# Editing a minibinder against DnaJ homolog subfamily C member 24

Our starting design is a three-helix, 89-residue minibinder lying across helical, loop and strand regions of its target, DnaJ homolog subfamily C member 24.

Target sequence: MMAFEQIPKKDWYSILGADPSASVSDLKQKYQKLVLMYHPDKQSADVPAGTVEECIQKFIEIDQAWKILGNEETKREYDLQRREDDLRNMGPVDAQVYLEEMCWNEEDHSFSLSCRCGGKYSVSKDEAEDVTLISCDTCSLIIELLHSG

Starting binder: SPEEELKEYYKEMAKEYQERLFELVDLAKEYGVEEDEEIRRIFQYIFFKIQRILRYNLSAKVSEKHIRNIERNFERLYKLIEKLVREKQ

Co-folded model of the target and the binder:
């Protein structure tokens, strides 16, 4: 599921030509200006067909951006997701391993795998089915946990 | 129940630590040290530990273990930021 879940997200602020710190009021002004510029009802028959198609595509993007940035709740969720994605992508994973490759520990009810630093990766039974990324308990290395599908 | 109250307590701590992590990322950017490989790995490490508490239904015992790990790595992070900032002066 990795490849489909890793499709890059659009930068909605960039699409509206706005700074990420912009207020909802400022974003509204940016949106309204762009709508006037690119609305399909405003396109003249005199423009080339390719230019009209480009404007329609831009209008769709502008409307999508406003759907997210024009509401305080969805904007807050988007901004949080942006910050989380930045952190998630700060570095590479060290390895990809299947849960079946990890050792079961009956005493702790957890799965573990030795880290090349001498520490270990561990995931409790409670989280094992849903976890995708595990950090070592000793160093900063991270592995991706794959599940047999 | 006491178990569920303690789980919720650790989730709230993780939320507070995530805000602190975001602040330290912003501070690192302000001082121009955010591209250091070690700092980026520690940022990412802390983030993933926080996410395990926030996104999964962990026992209170497992959540506490993650919190202690997060705290140790914040100590590493503070020291590394201080070192890198000093080296740029």
């Amino acid at each position: 599921m990795m490849a489909f879940e890793q499709i890059p997200k659009k930068d909605w602020y960039s699409i509206l030509g706005a700074d990420p710190s912009a207020s909802v009021s400022d974003l509204k002004q940016k949106y309204q200006k762009l709508v006037l510029m690119y609305h399909p009802d405003k396109q003249s028959a005199d423009v080339p067909a390719g230019t009209v198609e480009e404007c329609i595509q831009k209008f769709i993007e502008i409307d999508q951006a406003w759907k997210i940035l024009g509401n305080e709740e969805t904007k807050r969720e988007y901004d949080l997701q942006r910050r989380e994605d930045d952190l998630r992508n700060m570095g590479p994973v060290d390895a990809q391993v299947y849960l079946e490759e990890m050792c079961w520990n009956e005493e702790d009810h957890s799965f573990s795998l030795s880290c090349r630093c001498g520490g270990k990766y561990s995931v409790s039974k409670d989280e094992a089915e849903d976890v995708t990324l595990i950090s070592c308990d000793t160093c900063s290395l991270i592995i991706e946990l794959l599940h047999s599908g | 129940s006491p178990e569920e109250e303690l789980k919720e307590y650790y989730k709230e701590m993780a939320k507070e630590y995530q805000e602190r992590l975001f602040e330290l990322v912003d501070l690192a950017k302000e001082y121009g040290v955010e591209e250091d490989e070690e700092i980026r790995r520690i940022f990412q490490y802390i983030f993933f530990k926080i996410q395990r508490i926030l996104r999964y239904n962990l026992s209170a015992k497992v959540s506490e273990k993650h919190i202690r790990n997060i705290e140790r790595n914040f100590e590493r992070l503070y020291k590394l930021i201080e070192k890198l900032v000093r080296e740029k002066q």

The binder's first helix rests against target Leu80, Arg83 and Leu87. Its second runs from target Met90, past Leu133 and Ile142, to Glu127, and its third reaches Asp137.

All structures and binding effects here are model predictions, and experiments might disagree. Each candidate edits the binder and is compared with the incumbent, the best design so far.

## Candidate 1

We begin with p.Phe48Leu, p.Lys49Gln and p.Val62Glu, together predicted to strengthen binding greatly. On the second helix, Leu48 gives up phenylalanine's contact with target Arg88 but keeps Leu133 and Ile142, a greasy patch suited to leucine. Gln49 hydrogen-bonds to target Ser135, which lysine only grazed, while position 62 stays off the interface. Binder Arg55 also gains a salt bridge to target Asp130. We cannot apportion credit, but all three edits enter the new incumbent.

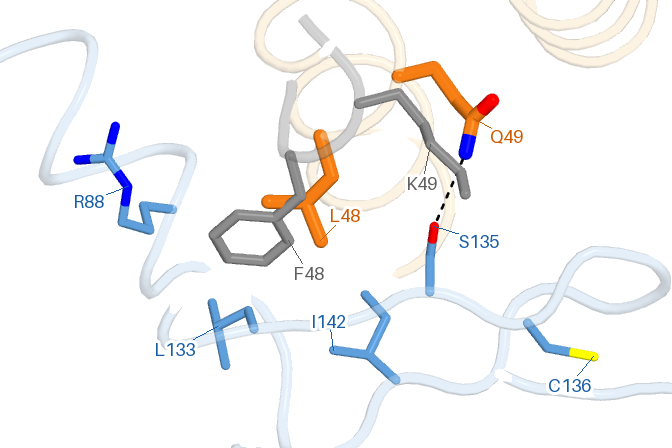
Edits p.Phe48Leu and p.Lys49Gln near target Leu133, Ser135 and Ile142, with old side chains gray, new ones orange and target residues blue. In every panel, a dashed line is a polar contact in that particular model; the text goes by what most predictions agree on, which may be fewer bonds.

## Candidate 2

With p.Gln18Lys, p.Leu48Asp and p.Arg52Asn, computed binding goes down sharply. Lys18 turns a hydrogen bond with target Glu84 into a salt bridge. But Asp48 leaves the hydrophobic patch for target Ser135, and Asn52 loses arginine's salt bridge to target Glu127. Those losses probably outweigh the gain.

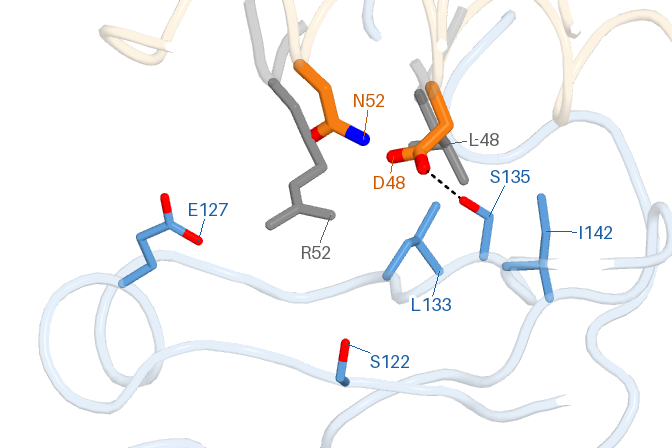
Edits p.Leu48Asp and p.Arg52Asn near target Glu127, Leu133, Ser135 and Ile142.

## Candidate 3

Next, p.Leu6Ile, p.Arg40Leu and p.Glu75Arg are predicted to diminish binding substantially. Only position 40 touches the target. Leucine still lies against target Met90 but cannot replace arginine's hydrogen bond to its backbone, a plausible cost. Farther away, binder Arg55 and Tyr56 lose their bonds to target Asp130.

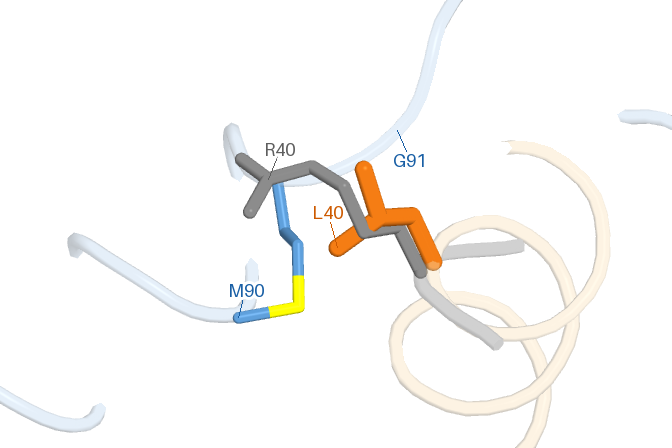
Edit p.Arg40Leu beside target Met90 and Gly91.

## Candidate 4

Combining p.Arg41Trp, p.Gln44Glu and p.Leu58Phe is computed to be highly unfavorable, and no reliable binding arrangement emerges. Binder Arg41 and Leu58 were peripheral, whereas Gln44 hydrogen-bonded to the backbone of target Arg88 and Gly91. Glutamate cannot donate such bonds, making it a suspect.

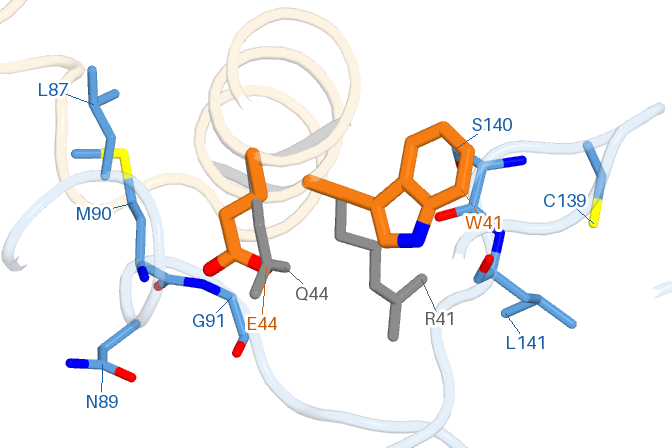
Edits p.Gln44Glu and p.Arg41Trp, overlaid on the incumbent's pose, near target Met90, Gly91 and Ser140.

## Candidate 5

After p.Phe43Leu, p.Phe47Trp and p.Tyr56Ile, the modelled interaction is essentially unchanged. Leu43 still meets target Met90, and Trp47 covers target Glu84, Leu87 and Arg88 as phenylalanine did, suggesting room for either ring. In the binder's loop, Ile56 keeps target Glu127 but loses Val131 and the Asp130 hydrogen bond. The incumbent stays.

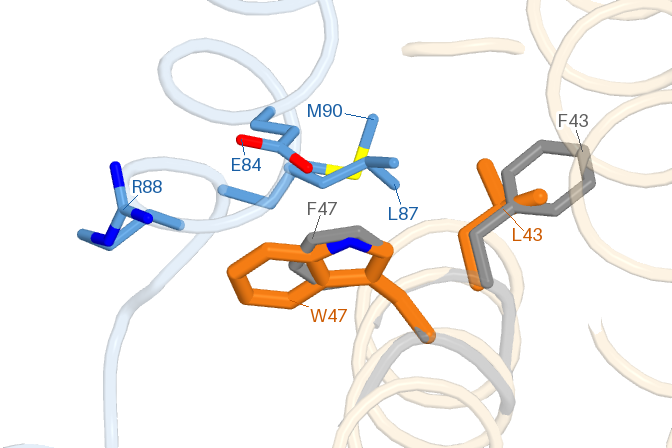
Edits p.Phe47Trp and p.Phe43Leu against target Glu84, Leu87, Arg88 and Met90.

## Candidate 6

The edits p.Leu21Phe, p.Phe47Met and p.Tyr56Lys are predicted to weaken binding severely, leaving the binder's placement uncertain. Binder Leu21 and Phe47 both touched target Leu87, so enlarging one while removing the other's ring may spoil a shared fit.

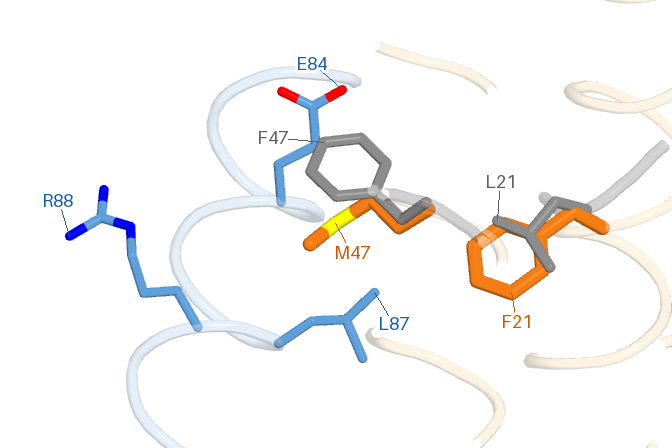
Edits p.Phe47Met and p.Leu21Phe around target Glu84, Leu87 and Arg88.

## Candidate 7

For p.Phe22Gln, p.Asp26Tyr and p.Phe47Pro, computed binding falls steeply, with no dependable pose. Binder Phe22 covered target Leu80, Arg83 and Leu87, and binder Asp26 paired with that arginine. The edits remove both phenylalanine rings and the charge, while proline may distort the second helix.

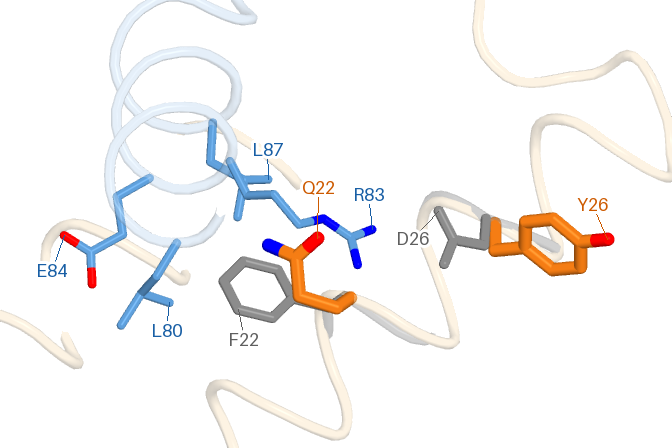
Edits p.Phe22Gln and p.Asp26Tyr, overlaid on the incumbent's pose, near target Leu80, Arg83 and Leu87.

## Candidate 8

Now p.Phe22Glu, p.Tyr45Asn and p.Arg52Asn make the modelled interaction much weaker, and the complex cannot be placed with confidence. Binder Tyr45 lay over target Ser135, Cys139 and Ser140, hydrogen-bonding to the Cys136 backbone. Asparagine is probably too short for that, though the other edits also remove interface side chains.

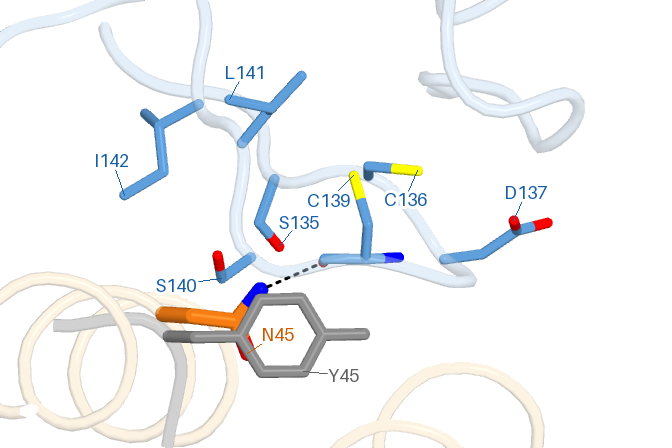
Edit p.Tyr45Asn beside target Ser135, Cys136, Cys139 and Ser140.

## Candidate 9

Together, p.Glu37His, p.Arg40Lys and p.Arg52Ala are computed to be unfavorable. Position 37 hardly engages the target either way. Lys40 keeps its charge and its contact with target Met90 but loses the backbone hydrogen bond, so charge alone seems insufficient. Ala52 forfeits the salt bridge to target Glu127.

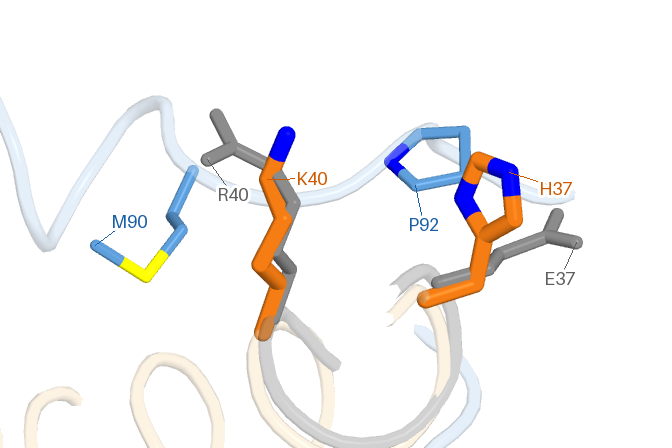
Edits p.Arg40Lys and p.Glu37His near target Met90 and Pro92.

## Candidate 10

Computed binding goes down with p.Arg40Lys, p.Gln44Leu and p.Tyr56Glu. Leu44 touches target Leu133 and Ile142 but abandons glutamine's backbone hydrogen bonds, and Lys40 again loses its own. Glu56 brings negative charge beside target Glu127, whose salt bridge with binder Arg52 disappears. Contacts gained elsewhere apparently fail to compensate.

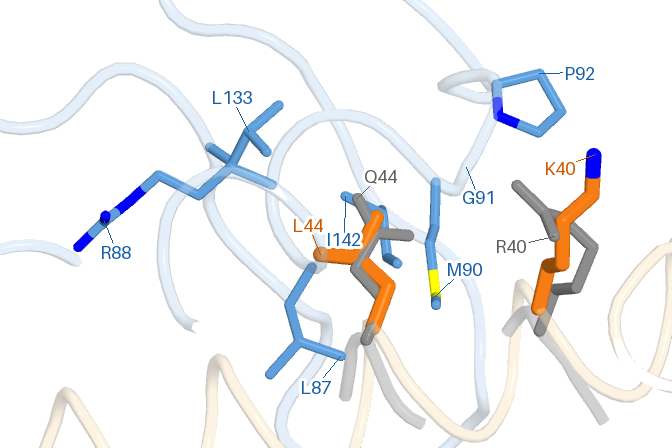
Edits p.Gln44Leu and p.Arg40Lys near target Met90, Gly91, Leu133 and Ile142.

## Candidate 11

The set p.Gln18Trp, p.Glu37Tyr and p.Phe43Ser is predicted to diminish binding markedly. Trp18 rests on target Glu84 without glutamine's hydrogen bond, and Tyr37 settles against target Pro92. Ser43 still touches target Met90, but a small polar group probably shelters methionine poorly. Binder Phe22 also loses its backbone hydrogen bond to target Arg83.

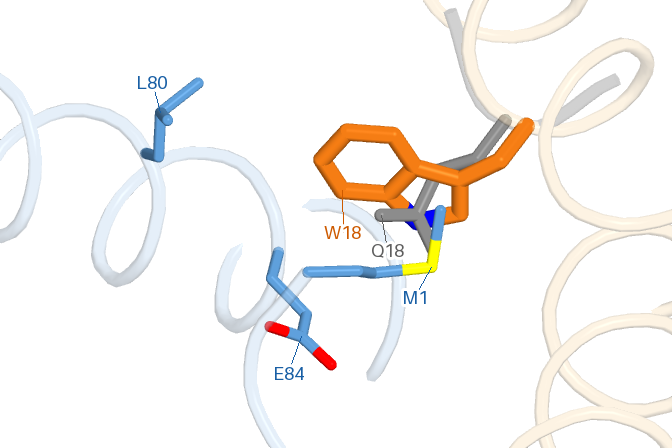
Edit p.Gln18Trp near target Leu80 and Glu84.

## Candidate 12

With p.Arg41Gln, p.Arg52Trp and p.Tyr56Glu, the modelled interaction gets weaker. Position 41 remains marginal. Trp52 replaces a salt bridge with packing against target Glu127 and Val131, while Glu56 sits near that same glutamate. Losing a positive charge and adding a negative one likely suits this acidic patch badly.

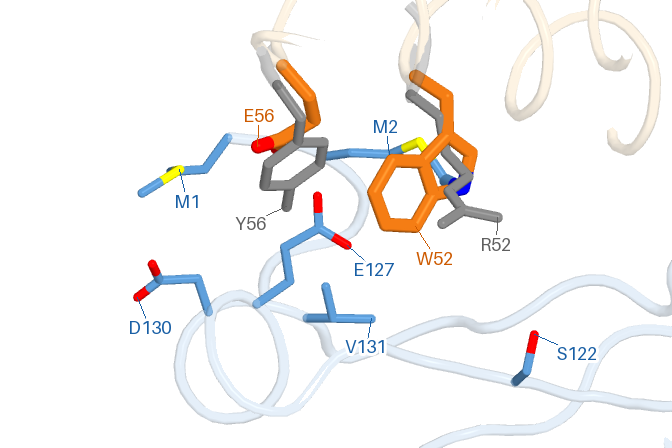
Edits p.Arg52Trp and p.Tyr56Glu near target Glu127, Asp130 and Val131.

## Candidate 13

Here p.Phe22Leu, p.Arg40Trp and p.Arg41Met are predicted to weaken binding greatly, and no trustworthy pose results. Leucine offers the target's helix less surface than binder Phe22 did, and tryptophan may not reproduce binder Arg40's bond to the target backbone. Either could be responsible.

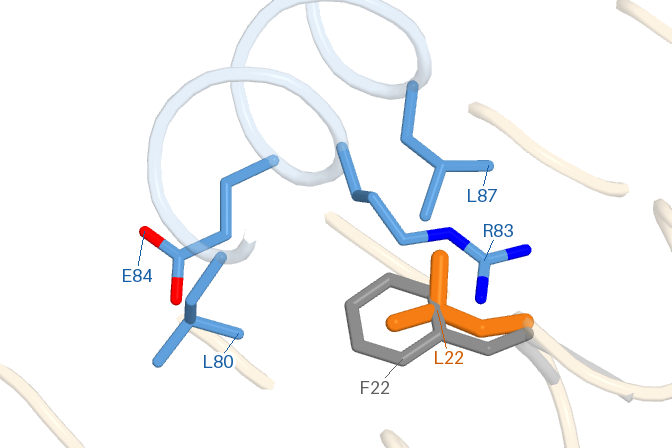
Edit p.Phe22Leu, overlaid on the incumbent's pose, near target Leu80, Arg83 and Leu87.

## Candidate 14

The edits p.Pro2Met, p.Gln18Lys and p.Glu34Ile are predicted to boost binding. Position 2 stays clear of the target. Lys18 forms a salt bridge with target Glu84, as in candidate 2, now with binder Leu48 and Arg52 intact. Ile34, in a loop, adds hydrophobic contact with target Met90 where glutamate had none, and binder Arg41 pairs with target Asp94. Any of these may contribute, and all three edits join the new incumbent.

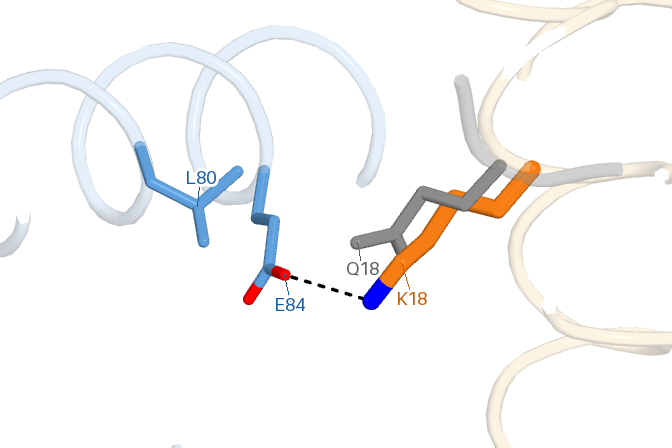
Edit p.Gln18Lys near target Leu80 and Glu84.

## Candidate 15

Computed binding holds about level with p.Leu48Ile, p.Asn73Gln and p.Tyr78Leu. Ile48 loses target Ser135 but retains Leu133 and Ile142, so this patch seems to accept either aliphatic shape. On the third helix, Gln73 merely brushes target Ser140, and position 78 has no lasting contact. We keep the incumbent.

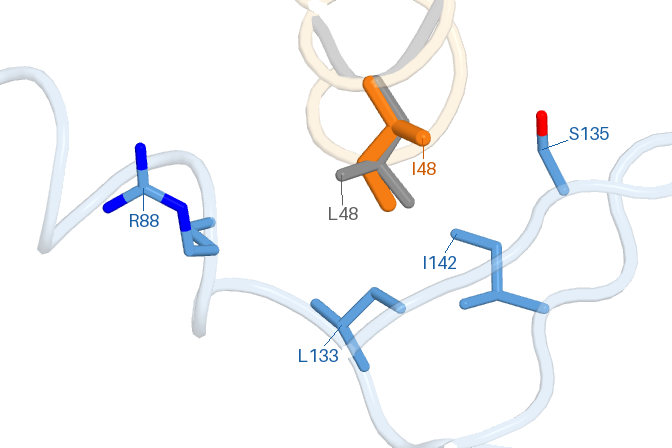
Edit p.Leu48Ile against target Leu133, Ser135 and Ile142.

## Candidate 16

Introducing p.Phe22Trp, p.Arg41Gln and p.Leu48Tyr is computed to be strongly unfavorable, with no convincing placement. Larger side chains at 22 and 48 may crowd their sites, though the starting design did accommodate Phe48. Glutamine also removes the charge that paired with target Asp94.

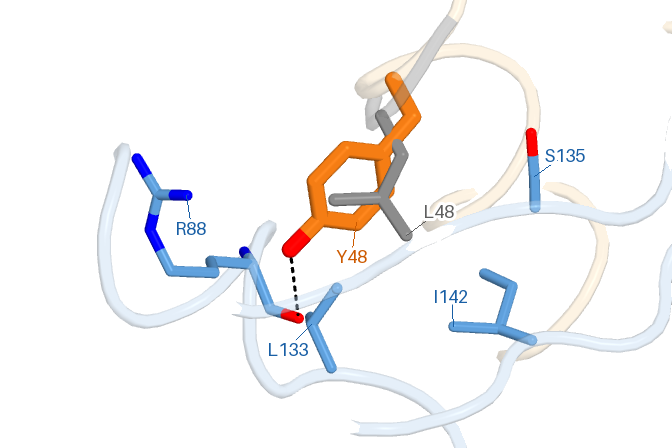
Edit p.Leu48Tyr near target Arg88, Leu133, Ser135 and Ile142.

## Candidate 17

With p.Phe22Gln, p.Gln44Tyr and p.Phe47Arg, predicted binding drops sharply and the pose becomes unreliable. Both rings that met target Leu87 are gone, and Arg47 could repel target Arg88. Tyrosine may also be too bulky for glutamine's place against the target backbone.

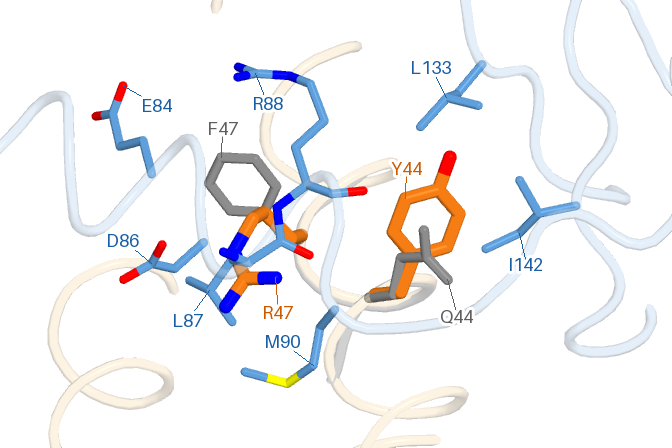
Edits p.Gln44Tyr and p.Phe47Arg, overlaid on the incumbent's pose, near target Leu87, Arg88 and Ile142.

## Candidate 18

The modelled interaction gets far weaker with p.Gln49Leu, p.Arg52His and p.Arg55Leu. The hydrogen bond to target Ser135 and the salt bridges to target Glu127 and Asp130 all vanish. The binder shifts, and His52 finds target Thr132, Leu133 and Glu144, apparently a poor substitute for those polar anchors.

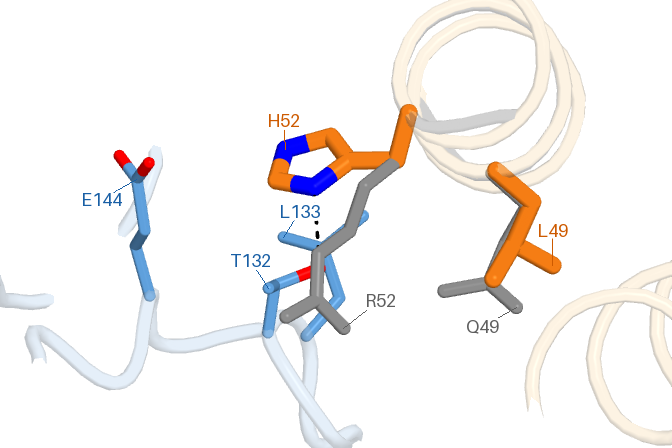
Edits p.Arg52His and p.Gln49Leu near target Thr132, Leu133 and Glu144, with the old binder overlaid on the new pose.

## Candidate 19

The combination p.Leu21Met, p.Phe47Asn and p.Tyr56Phe is predicted to diminish binding heavily. Met21 preserves contact with target Leu87, but Asn47 keeps only that leucine, losing Glu84 and Arg88. Phe56 lacks the hydroxyl that bonded to target Asp130. Since candidate 5 tolerated losing that bond, position 47 is the likelier cause.

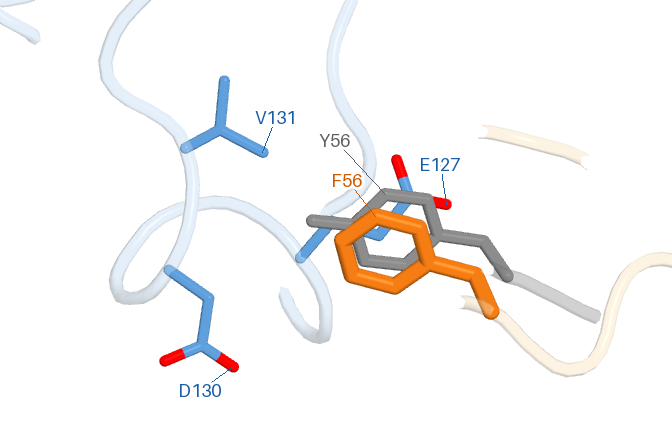
Edit p.Tyr56Phe near target Glu127, Asp130 and Val131.

## The resulting design

Candidate 14 is the overall best, with a confidently modelled interface and much stronger predicted binding than the start. It carries p.Pro2Met, p.Gln18Lys, p.Glu34Ile, p.Phe48Leu, p.Lys49Gln and p.Val62Glu.

Final binder: SMEEELKEYYKEMAKEYKERLFELVDLAKEYGVIEDEEIRRIFQYIFLQIQRILRYNLSAKESEKHIRNIERNFERLYKLIEKLVREKQ

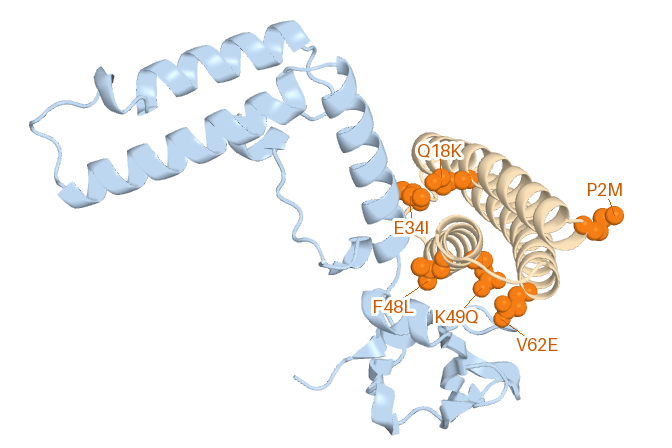
The final complex, with the target pale blue, the binder pale orange and side chains that differ from the start as orange spheres.

## What this target wants

Because the edits came in groups, preferences at single positions remain inferences. The predictions favor a hydrophobic center: binder Phe22 and an aromatic residue at 47 around target Leu87, nonpolar residues at 34 and 43 against target Met90, and leucine or isoleucine at 48 on target Leu133 and Ile142.

They also favor binder Arg40, Gln44 and Tyr45 bonding to the target's backbone, and Gln49 to its Ser135. Around these, complementary charges fit: binder Lys18, Arg41, Arg52 and Arg55 face target Glu84, Asp94, Glu127 and Asp130 respectively, and binder Asp26 faces target Arg83.

On the binder, the predictions argue against replacing Phe22, Arg40, Gln44 or Arg52, removing the ring at 47, or placing acids at 48 or 56.